# Editing a minibinder against a cyanobacterial response regulator receiver protein

The target is a response regulator receiver protein from Cyanobacteriota.

Target sequence: MSTKRILLIDDEPDIQVLTQLSLELEANWKVITAASGREGIVLAESQIPDAILLDVMMPEMDGLSTLAKIKTNPKLKHIPVIFLTAKAQISDRKAFYEAGVKGVITKPFDTLTLASQISGFLGW

Starting binder sequence: MMSKREVRLEALRILKEMGYSESLARQVVEIFEVASLEFLEEKIEGLRDKQPAAYEAAKVWLAYKKELAQ

Predicted starting complex, target first:
């Protein structure tokens, strides 16, 4: 299984820990974490991850705004984005796919199959 | 020596003492409990710097799994 570099953009420390442990133990993927959309865009530009996991609900710049900035950035627009969302927001799934995400994962997610879910969405 | 239940409780105690919430600690213990000996042996050193609490809990599980393998 090839090593992947994943950028997680999520301001919840617990999600950062679980995602890192999940992906590193399941698939030996490297995880870069950002706590805001602004930080995430800076890290995406410098690290060029293989995929971005993006939280929909963040305090200053929400996930849809961050996605729009990614999709209009020539360096980043090719990087696949998967939304990470609470169950209350799952009803917006159609709008999320219309915005250009490759998948939607609900929180809390299955920590033992997270890499497999990402691989399924992205064809890895 | 220690039972699986005792290892679970010790790993939970370590994580909570090092600042994890009950919910986070339980989820992390589940990850280590289901992990194979081989995966823990290969991956545990990668946790040391980035996830020190998880590293300490993983060491308890690694010792337990090594004893079972003997």

Every structure and binding outcome here comes from computation rather than experiment.

## I to G at position 31, V to A at position 60

With G31 and A60 in the binder, predicted binding remains comparable, and the starting design stays as the incumbent, the best so far. In the binder's second helix, I31 rests against target L21 and T111, whereas glycine only grazes target T111 and L112. Position 60 makes no lasting contact either way. The binder shifts, losing packing against target L18 and V17 but gaining hydrogen bonds to target D14 and the E26 backbone, which may compensate.

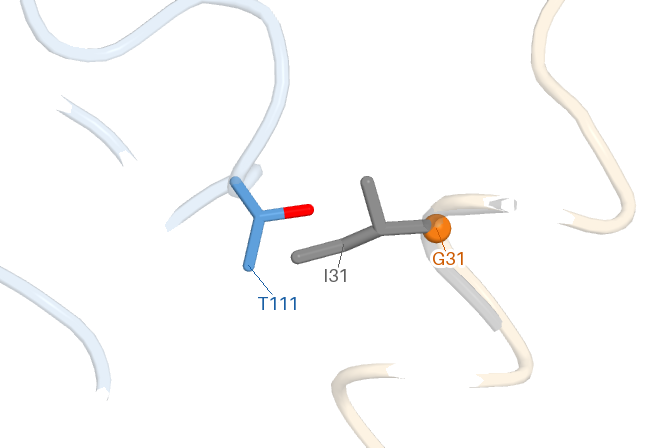
I to G at position 31 near target T111, with the old binder laid onto the new pose, the old side chain gray, the new residue orange and the target blue. Throughout, dashed lines are the polar contacts of just the one model drawn; some don't hold up in repeat predictions, and the text doesn't count them.

## I to N at position 31, K to H at position 50

Our model estimates that introducing N31 and H50 greatly diminishes binding. The candidate has no reliable placement on the target and is discarded. Binder K50 has no steady contact to lose, so the likelier cause is a polar amide replacing the hydrocarbon against target L21.

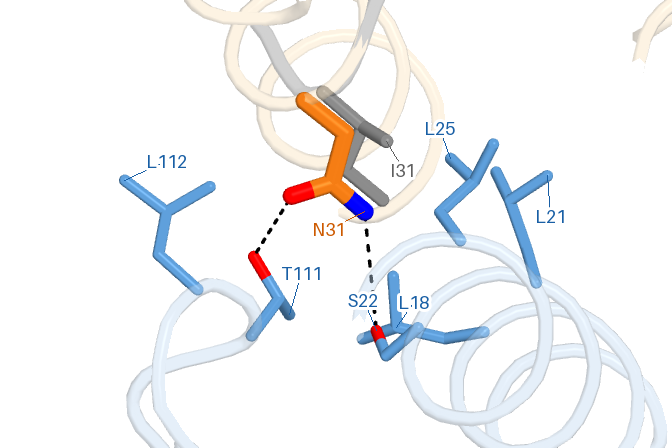
I to N at position 31, with target L21, S22 and T111.

## K to R at position 4, S to D at position 23

Following the introduction of R4 and D23, the modelled complex shows essentially unchanged binding, and the incumbent stays. These positions, in the binder's first and second helices, do not consistently reach the target before or after.

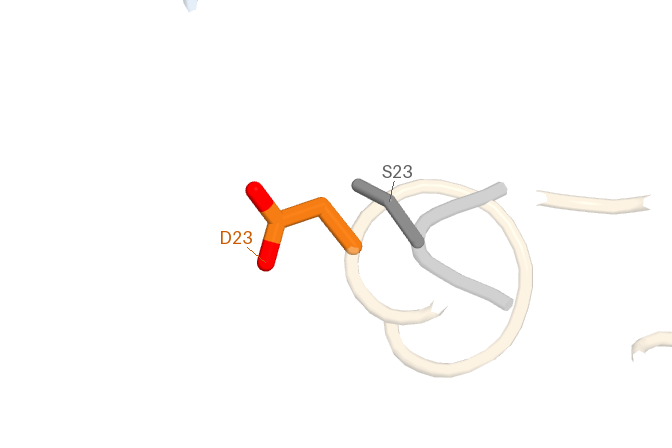
S to D at position 23, with no target residue near enough to draw.

## F to Y at position 39, A to K at position 54

Introduced into the incumbent, Y39 and K54 produce a large predicted loss in binding and are dropped. Binder F39, in the third helix, only brushes target L25, and binder A54 makes no stable contact. The candidate's pose is uncertain, and these sparse contacts do not explain the loss.

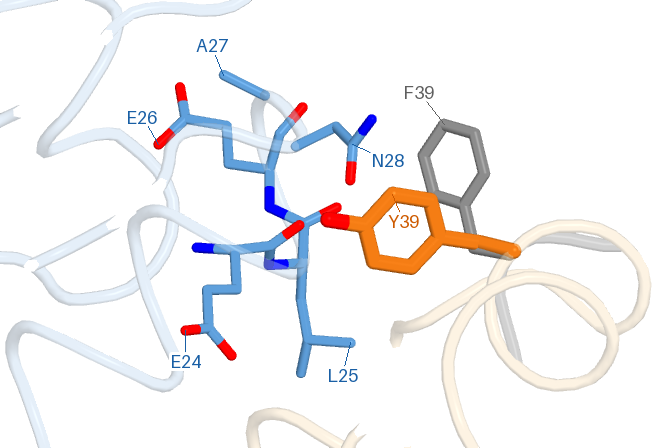
F to Y at position 39, laid onto the earlier pose near target E24, L25 and E26.

## Y to I at position 20, L to K at position 24

Predicted binding improves greatly with I20 and K24, and this candidate becomes the incumbent. In a binder loop, Y20 lies against target V17, while I20 just reaches target D14. In the second helix, K24 retains leucine's packing against target D14 and L18 and adds salt bridges to target E12 and D14.

Further along, binder Q27 gains a hydrogen bond to the target F109 backbone and binder E30 gains one to target T111, although binder V28 leaves target L21. Charge pairing and better seating of the helix could both contribute, and neither edit can be credited alone.

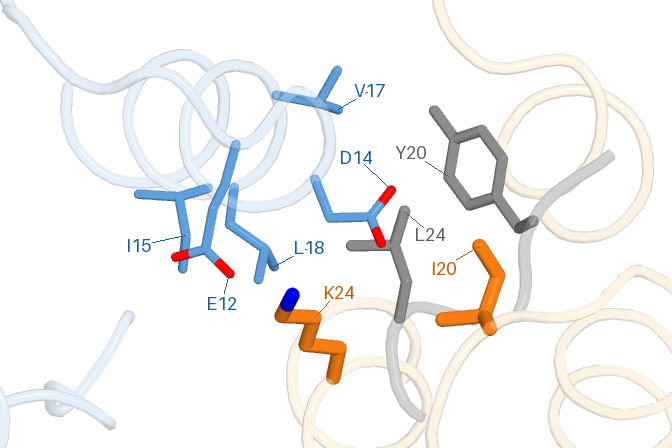
Y to I at position 20 and L to K at position 24, with target E12, D14, V17 and L18.

## K to H at position 43, Q to R at position 51

Our model estimates that H43 and R51 together sharply diminish binding, so neither is kept. In the incumbent, third-helix K43 forms a salt bridge with target E24, and loop residue Q51 hydrogen-bonds to target D14 and touches target V17. No dependable pose emerges afterward. Histidine, shorter and mostly neutral, probably cannot sustain the bridge, and arginine may fit the loop site poorly.

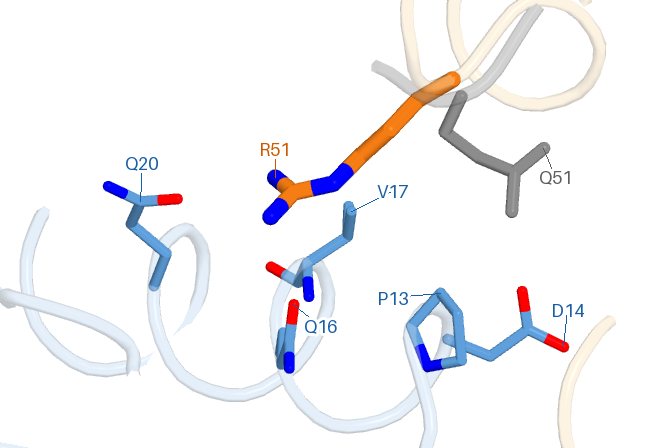
Q to R at position 51, laid onto the earlier pose near target D14, V17 and Q20.

## I to R at position 20, Q to L at position 27

With R20 and L27, the modelled complex shows severely impaired binding, and the incumbent stands. Binder R20 gains a salt bridge to target D14. Binder L27 sits against target L18, P108 and T111 but lacks glutamine's hydrogen bond to the target F109 backbone. Binder K24, K43 and K50 also lose packing, so the new charge pair apparently cannot offset a looser fit.

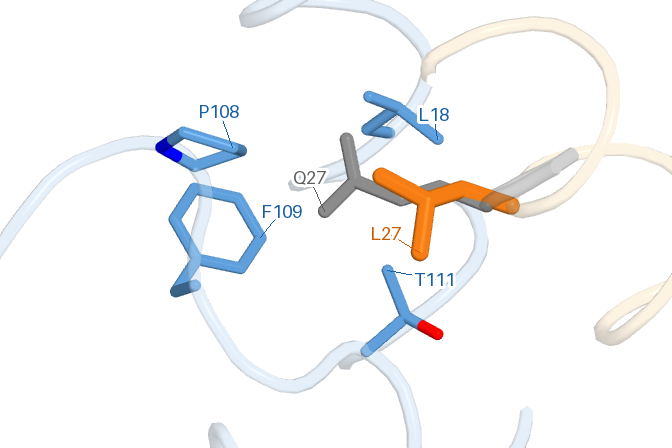
Q to L at position 27, with target L18, P108, F109 and T111.

## Q to N at position 27, V to F at position 34

Placed in the incumbent, N27 and F34 produce a steep loss in computed binding and are rejected. The binder no longer settles convincingly on the target. Asparagine may be too short to reach the target F109 backbone, while phenylalanine may crowd the spot where binder V34 meets target L25 and L112.

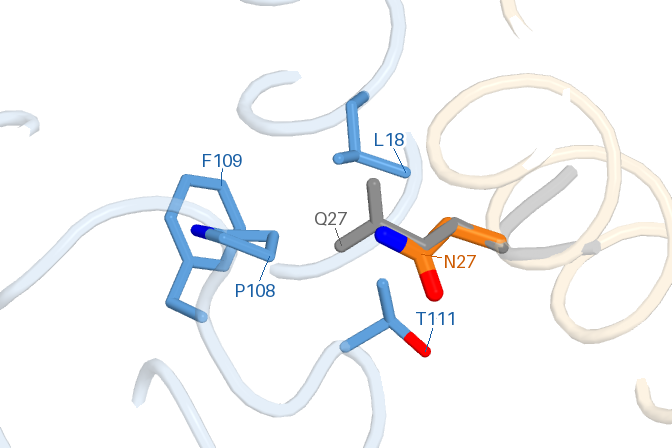
Q to N at position 27, with target L18, F109 and T111.

## I to M at position 31, F to L at position 39

Predicted binding deteriorates sharply with M31 and L39, so the incumbent remains. Its I31 nestles against target L21, S22 and T111, and its F39 now covers target L21, E24 and L25. Both replacements are hydrophobic, yet no trustworthy pose results, suggesting that shape matters at one or both positions.

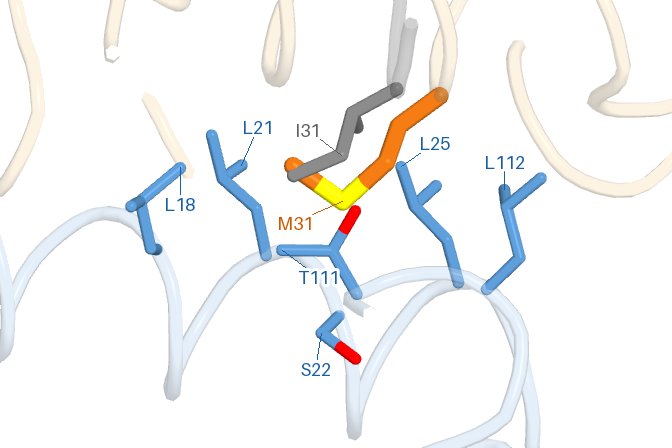
I to M at position 31, with target L21, S22 and T111.

## I to W at position 20, Q to N at position 51

Our model estimates that W20 and N51 boost binding, and both pass into the new incumbent. Where binder I20 scarcely meets the target, tryptophan spreads across target D14, V17 and L18. Binder N51 stays against target V17, here without glutamine's hydrogen bond to target D14. Binder E30 loses its bond to target T111, and binder V34 leaves target L25. The broad indole ring may outweigh these losses, though its effect is not isolated.

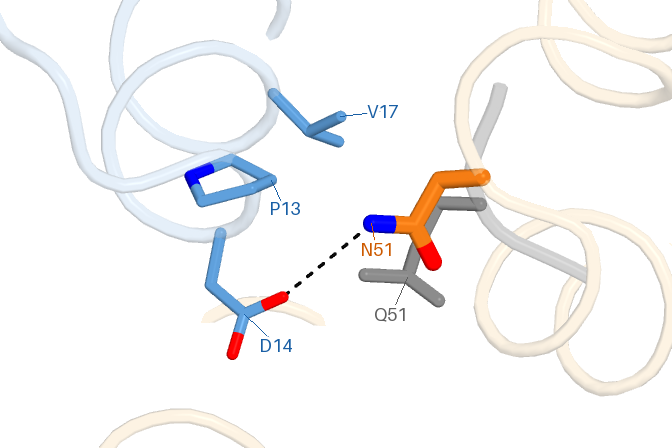
Q to N at position 51, with target P13, D14 and V17.

## I to V at position 31, A to F at position 35

Following the change to V31 and F35, the complex shows far weaker predicted binding, and the candidate is set aside. Its placement is unresolved. Valine trims the side chain facing target L21, S22 and T111, while phenylalanine adds bulk to a binder loop where alanine skims target L25. Either could disturb the fit.

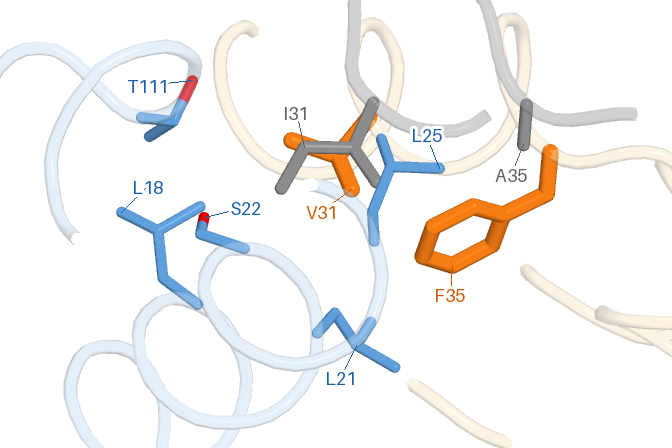
I to V at position 31 and A to F at position 35, with target L21, L25 and T111.

## W to D at position 20, Q to F at position 27

Introduced together, D20 and F27 produce a large predicted loss in binding and are not retained. No credible pose remains. Aspartate removes the ring covering target D14, V17 and L18 and may repel D14, while a phenylalanine side chain cannot replace the hydrogen bond to the target F109 backbone.

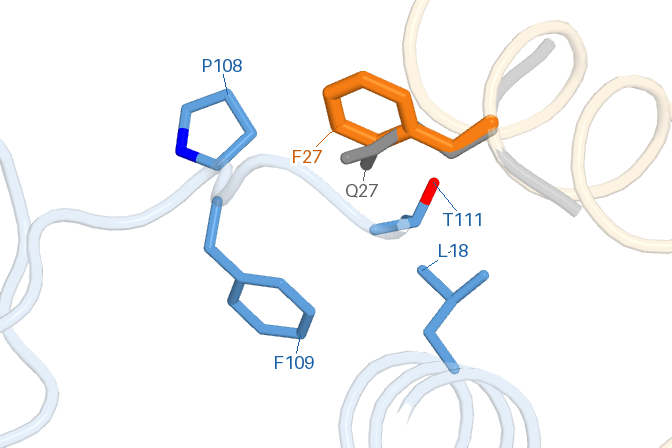
Q to F at position 27, with target P108, F109 and T111.

## Q to Y at position 27

Predicted binding deteriorates with Y27 alone, so the incumbent keeps Q27. Tyrosine lies against target P108, F109 and T111 but forfeits the hydrogen bond to the F109 backbone. This isolated edit suggests that a well-placed amide is worth more here than aromatic surface.

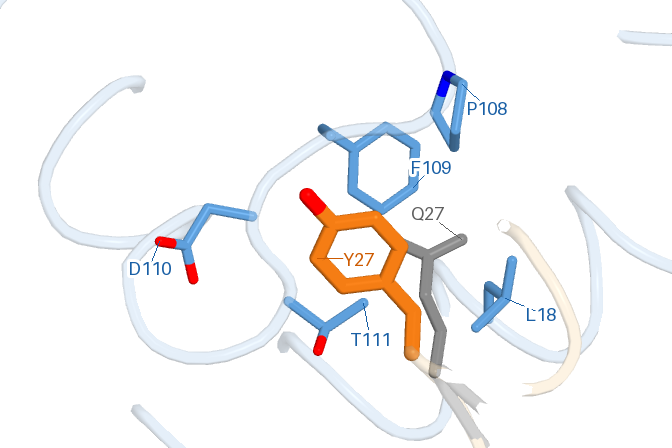
Q to Y at position 27, with target P108, F109, D110 and T111.

## I to V at position 31, N to Q at position 51

Our model estimates that V31 and Q51 diminish binding, and the incumbent holds. Valine keeps target L21 and T111 but loses S22, while glutamine touches target V17 as asparagine does. Binder W20 loses target L18. Binder E30 regains its bond to target T111 but approaches the like-charged target D110. Lost packing and repulsion may both contribute.

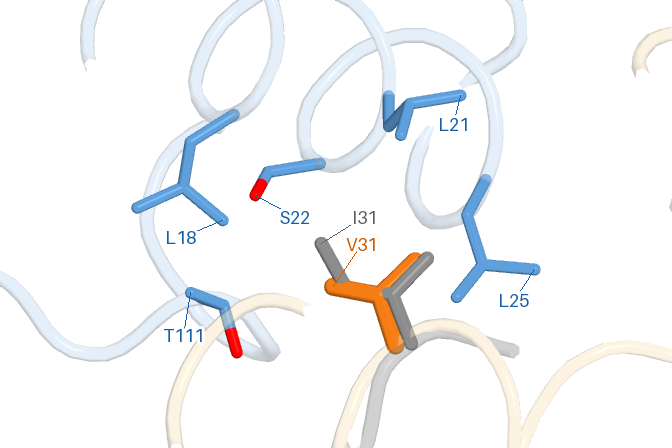
I to V at position 31, with target L21, S22 and T111.

## W to Y at position 20, K to S at position 50

With Y20 and S50, the modelled complex shows greatly impaired binding, and both edits are dropped. Tyrosine keeps target D14 but misses V17 and L18. In the binder's third helix, serine loses the hydrogen bond that K50 makes to target Q20. Both replacements plausibly lack the necessary reach, though their shares of the loss are unknown.

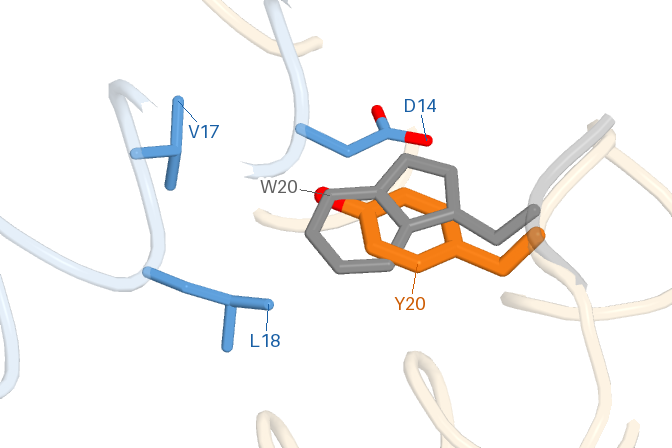
W to Y at position 20, with target D14, V17 and L18.

## K to E at position 24, K to R at position 50

Introduced into the incumbent, E24 and R50 produce no net change in predicted binding and are not adopted. Binder R50 preserves the hydrogen bond to target Q20. Binder E24 still touches target L18, but loses the salt bridge to target E12 and sits near acidic target D14. Unless arginine compensates, tolerance of this charge reversal implies that the bridge contributes little.

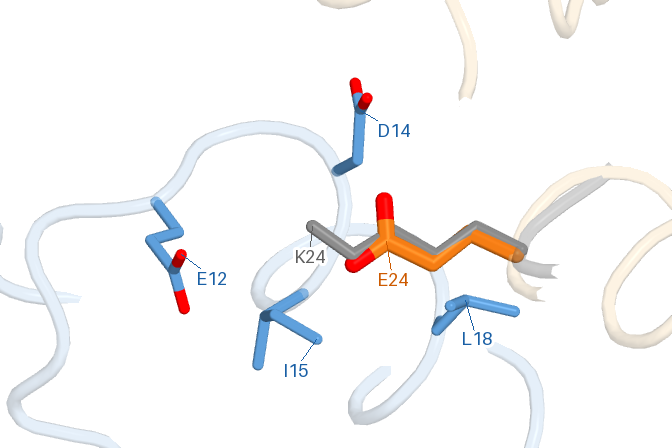
K to E at position 24, with target E12, D14, I15 and L18.

## K to L at position 24

Predicted binding improves when binder L24 is restored, making this candidate the incumbent. Leucine keeps contact with target I15 while giving up target D14, L18 and the bridge to E12. Binder K43 gains packing against target L21, and binder W20 loses target L18. A partly buried lysine must shed water, and its salt bridge may not repay that cost, which leucine avoids.

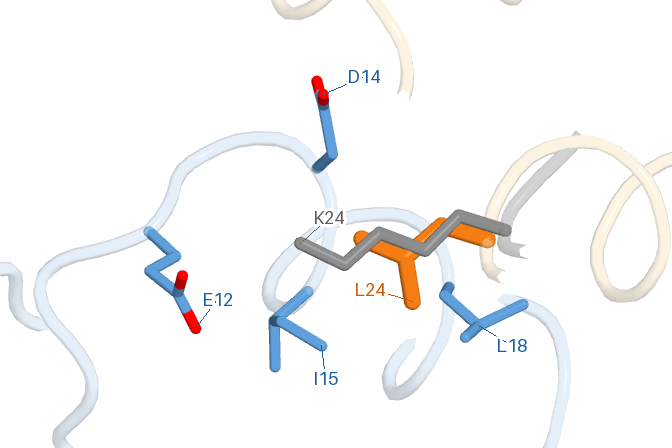
K to L at position 24, with target E12, D14, I15 and L18.

## I to V at position 31

Our model estimates that V31 alone leaves binding about the same, so the incumbent retains I31. Valine again loses target S22, perhaps offset by binder E30 bonding to target T111 and binder V34 meeting target L112. This points toward binder F35 and Q51 as the liabilities in the earlier valine candidates, although those also carry K24.

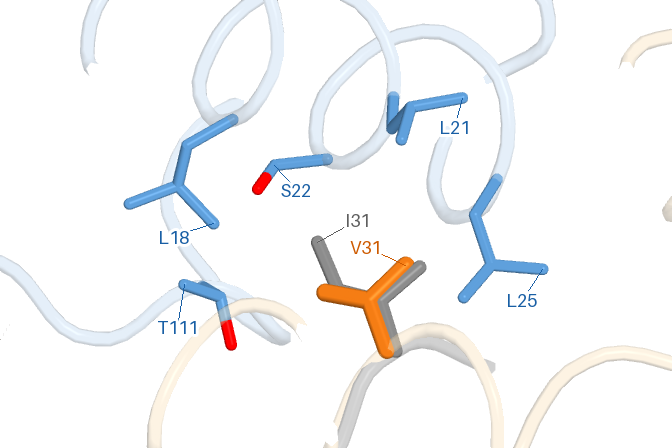
I to V at position 31, with target L21, S22 and T111.

## F to I at position 32

Following the change to I32, the modelled complex shows severely impaired binding, and the edit is rejected. From the binder's second helix, F32 presses against target L21, whereas isoleucine makes no lasting target contact. The ring's reach appears important, and it may also support the binder's own helix packing.

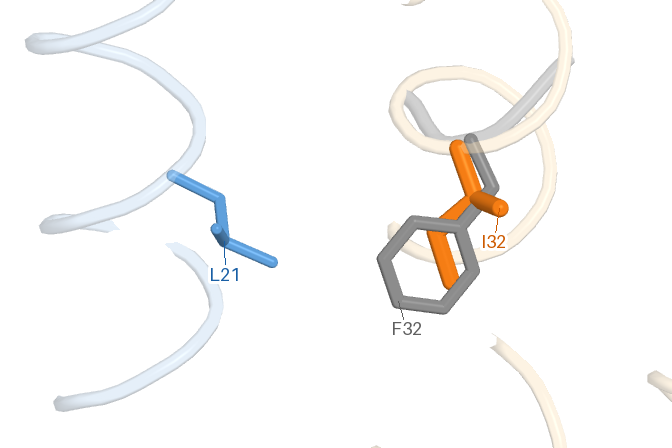
F to I at position 32, with target L21.

## The final design

The overall best is the candidate made by K to L at position 24. It is predicted to bind far better than the starting design, with a confidently modelled interface, yet differs from it only by Y to W at position 20 and Q to N at position 51.

Final binder sequence: MMSKREVRLEALRILKEMGWSESLARQVVEIFEVASLEFLEEKIEGLRDKNPAAYEAAKVWLAYKKELAQ

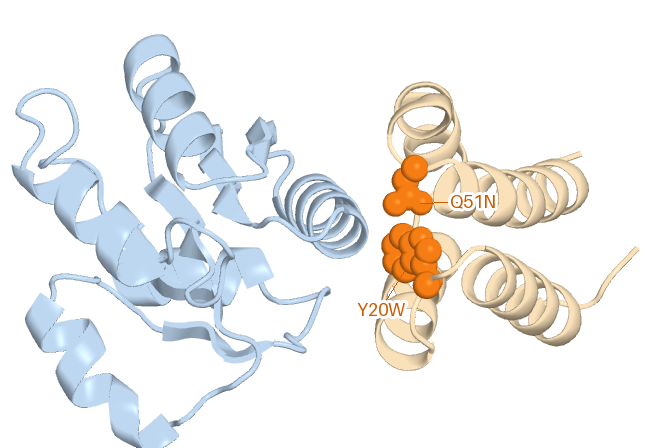
The final complex, with the target pale blue, the binder pale orange and the side chains that differ from the start as orange spheres.

## What this target wants from a binder

The predictions favor a closely fitted hydrophobic center around target L21. The binder supplies a branched isoleucine or valine at position 31, an aromatic F32, and F39 across target L21, E24 and L25, although the evidence for F39 comes from paired edits.

Around that center, they favor polar side chains long enough to reach their partners: binder Q27 for the target F109 backbone, binder K43 for target E24, and lysine or arginine at position 50 for target Q20. Near target D14, they favor binder W20 with N51, both hydrogen-bonded to it in the final model, alongside a nonpolar binder L24 against target I15.

The clearest things to avoid are tyrosine in place of binder Q27 and isoleucine in place of binder F32. Paired edits also caution against glutamine's other tested replacements at position 27, asparagine or methionine at 31, bulky rings at 34 and 35, and aspartate at 20. An added salt bridge to target E12 or D14 is no guarantee of better predicted binding.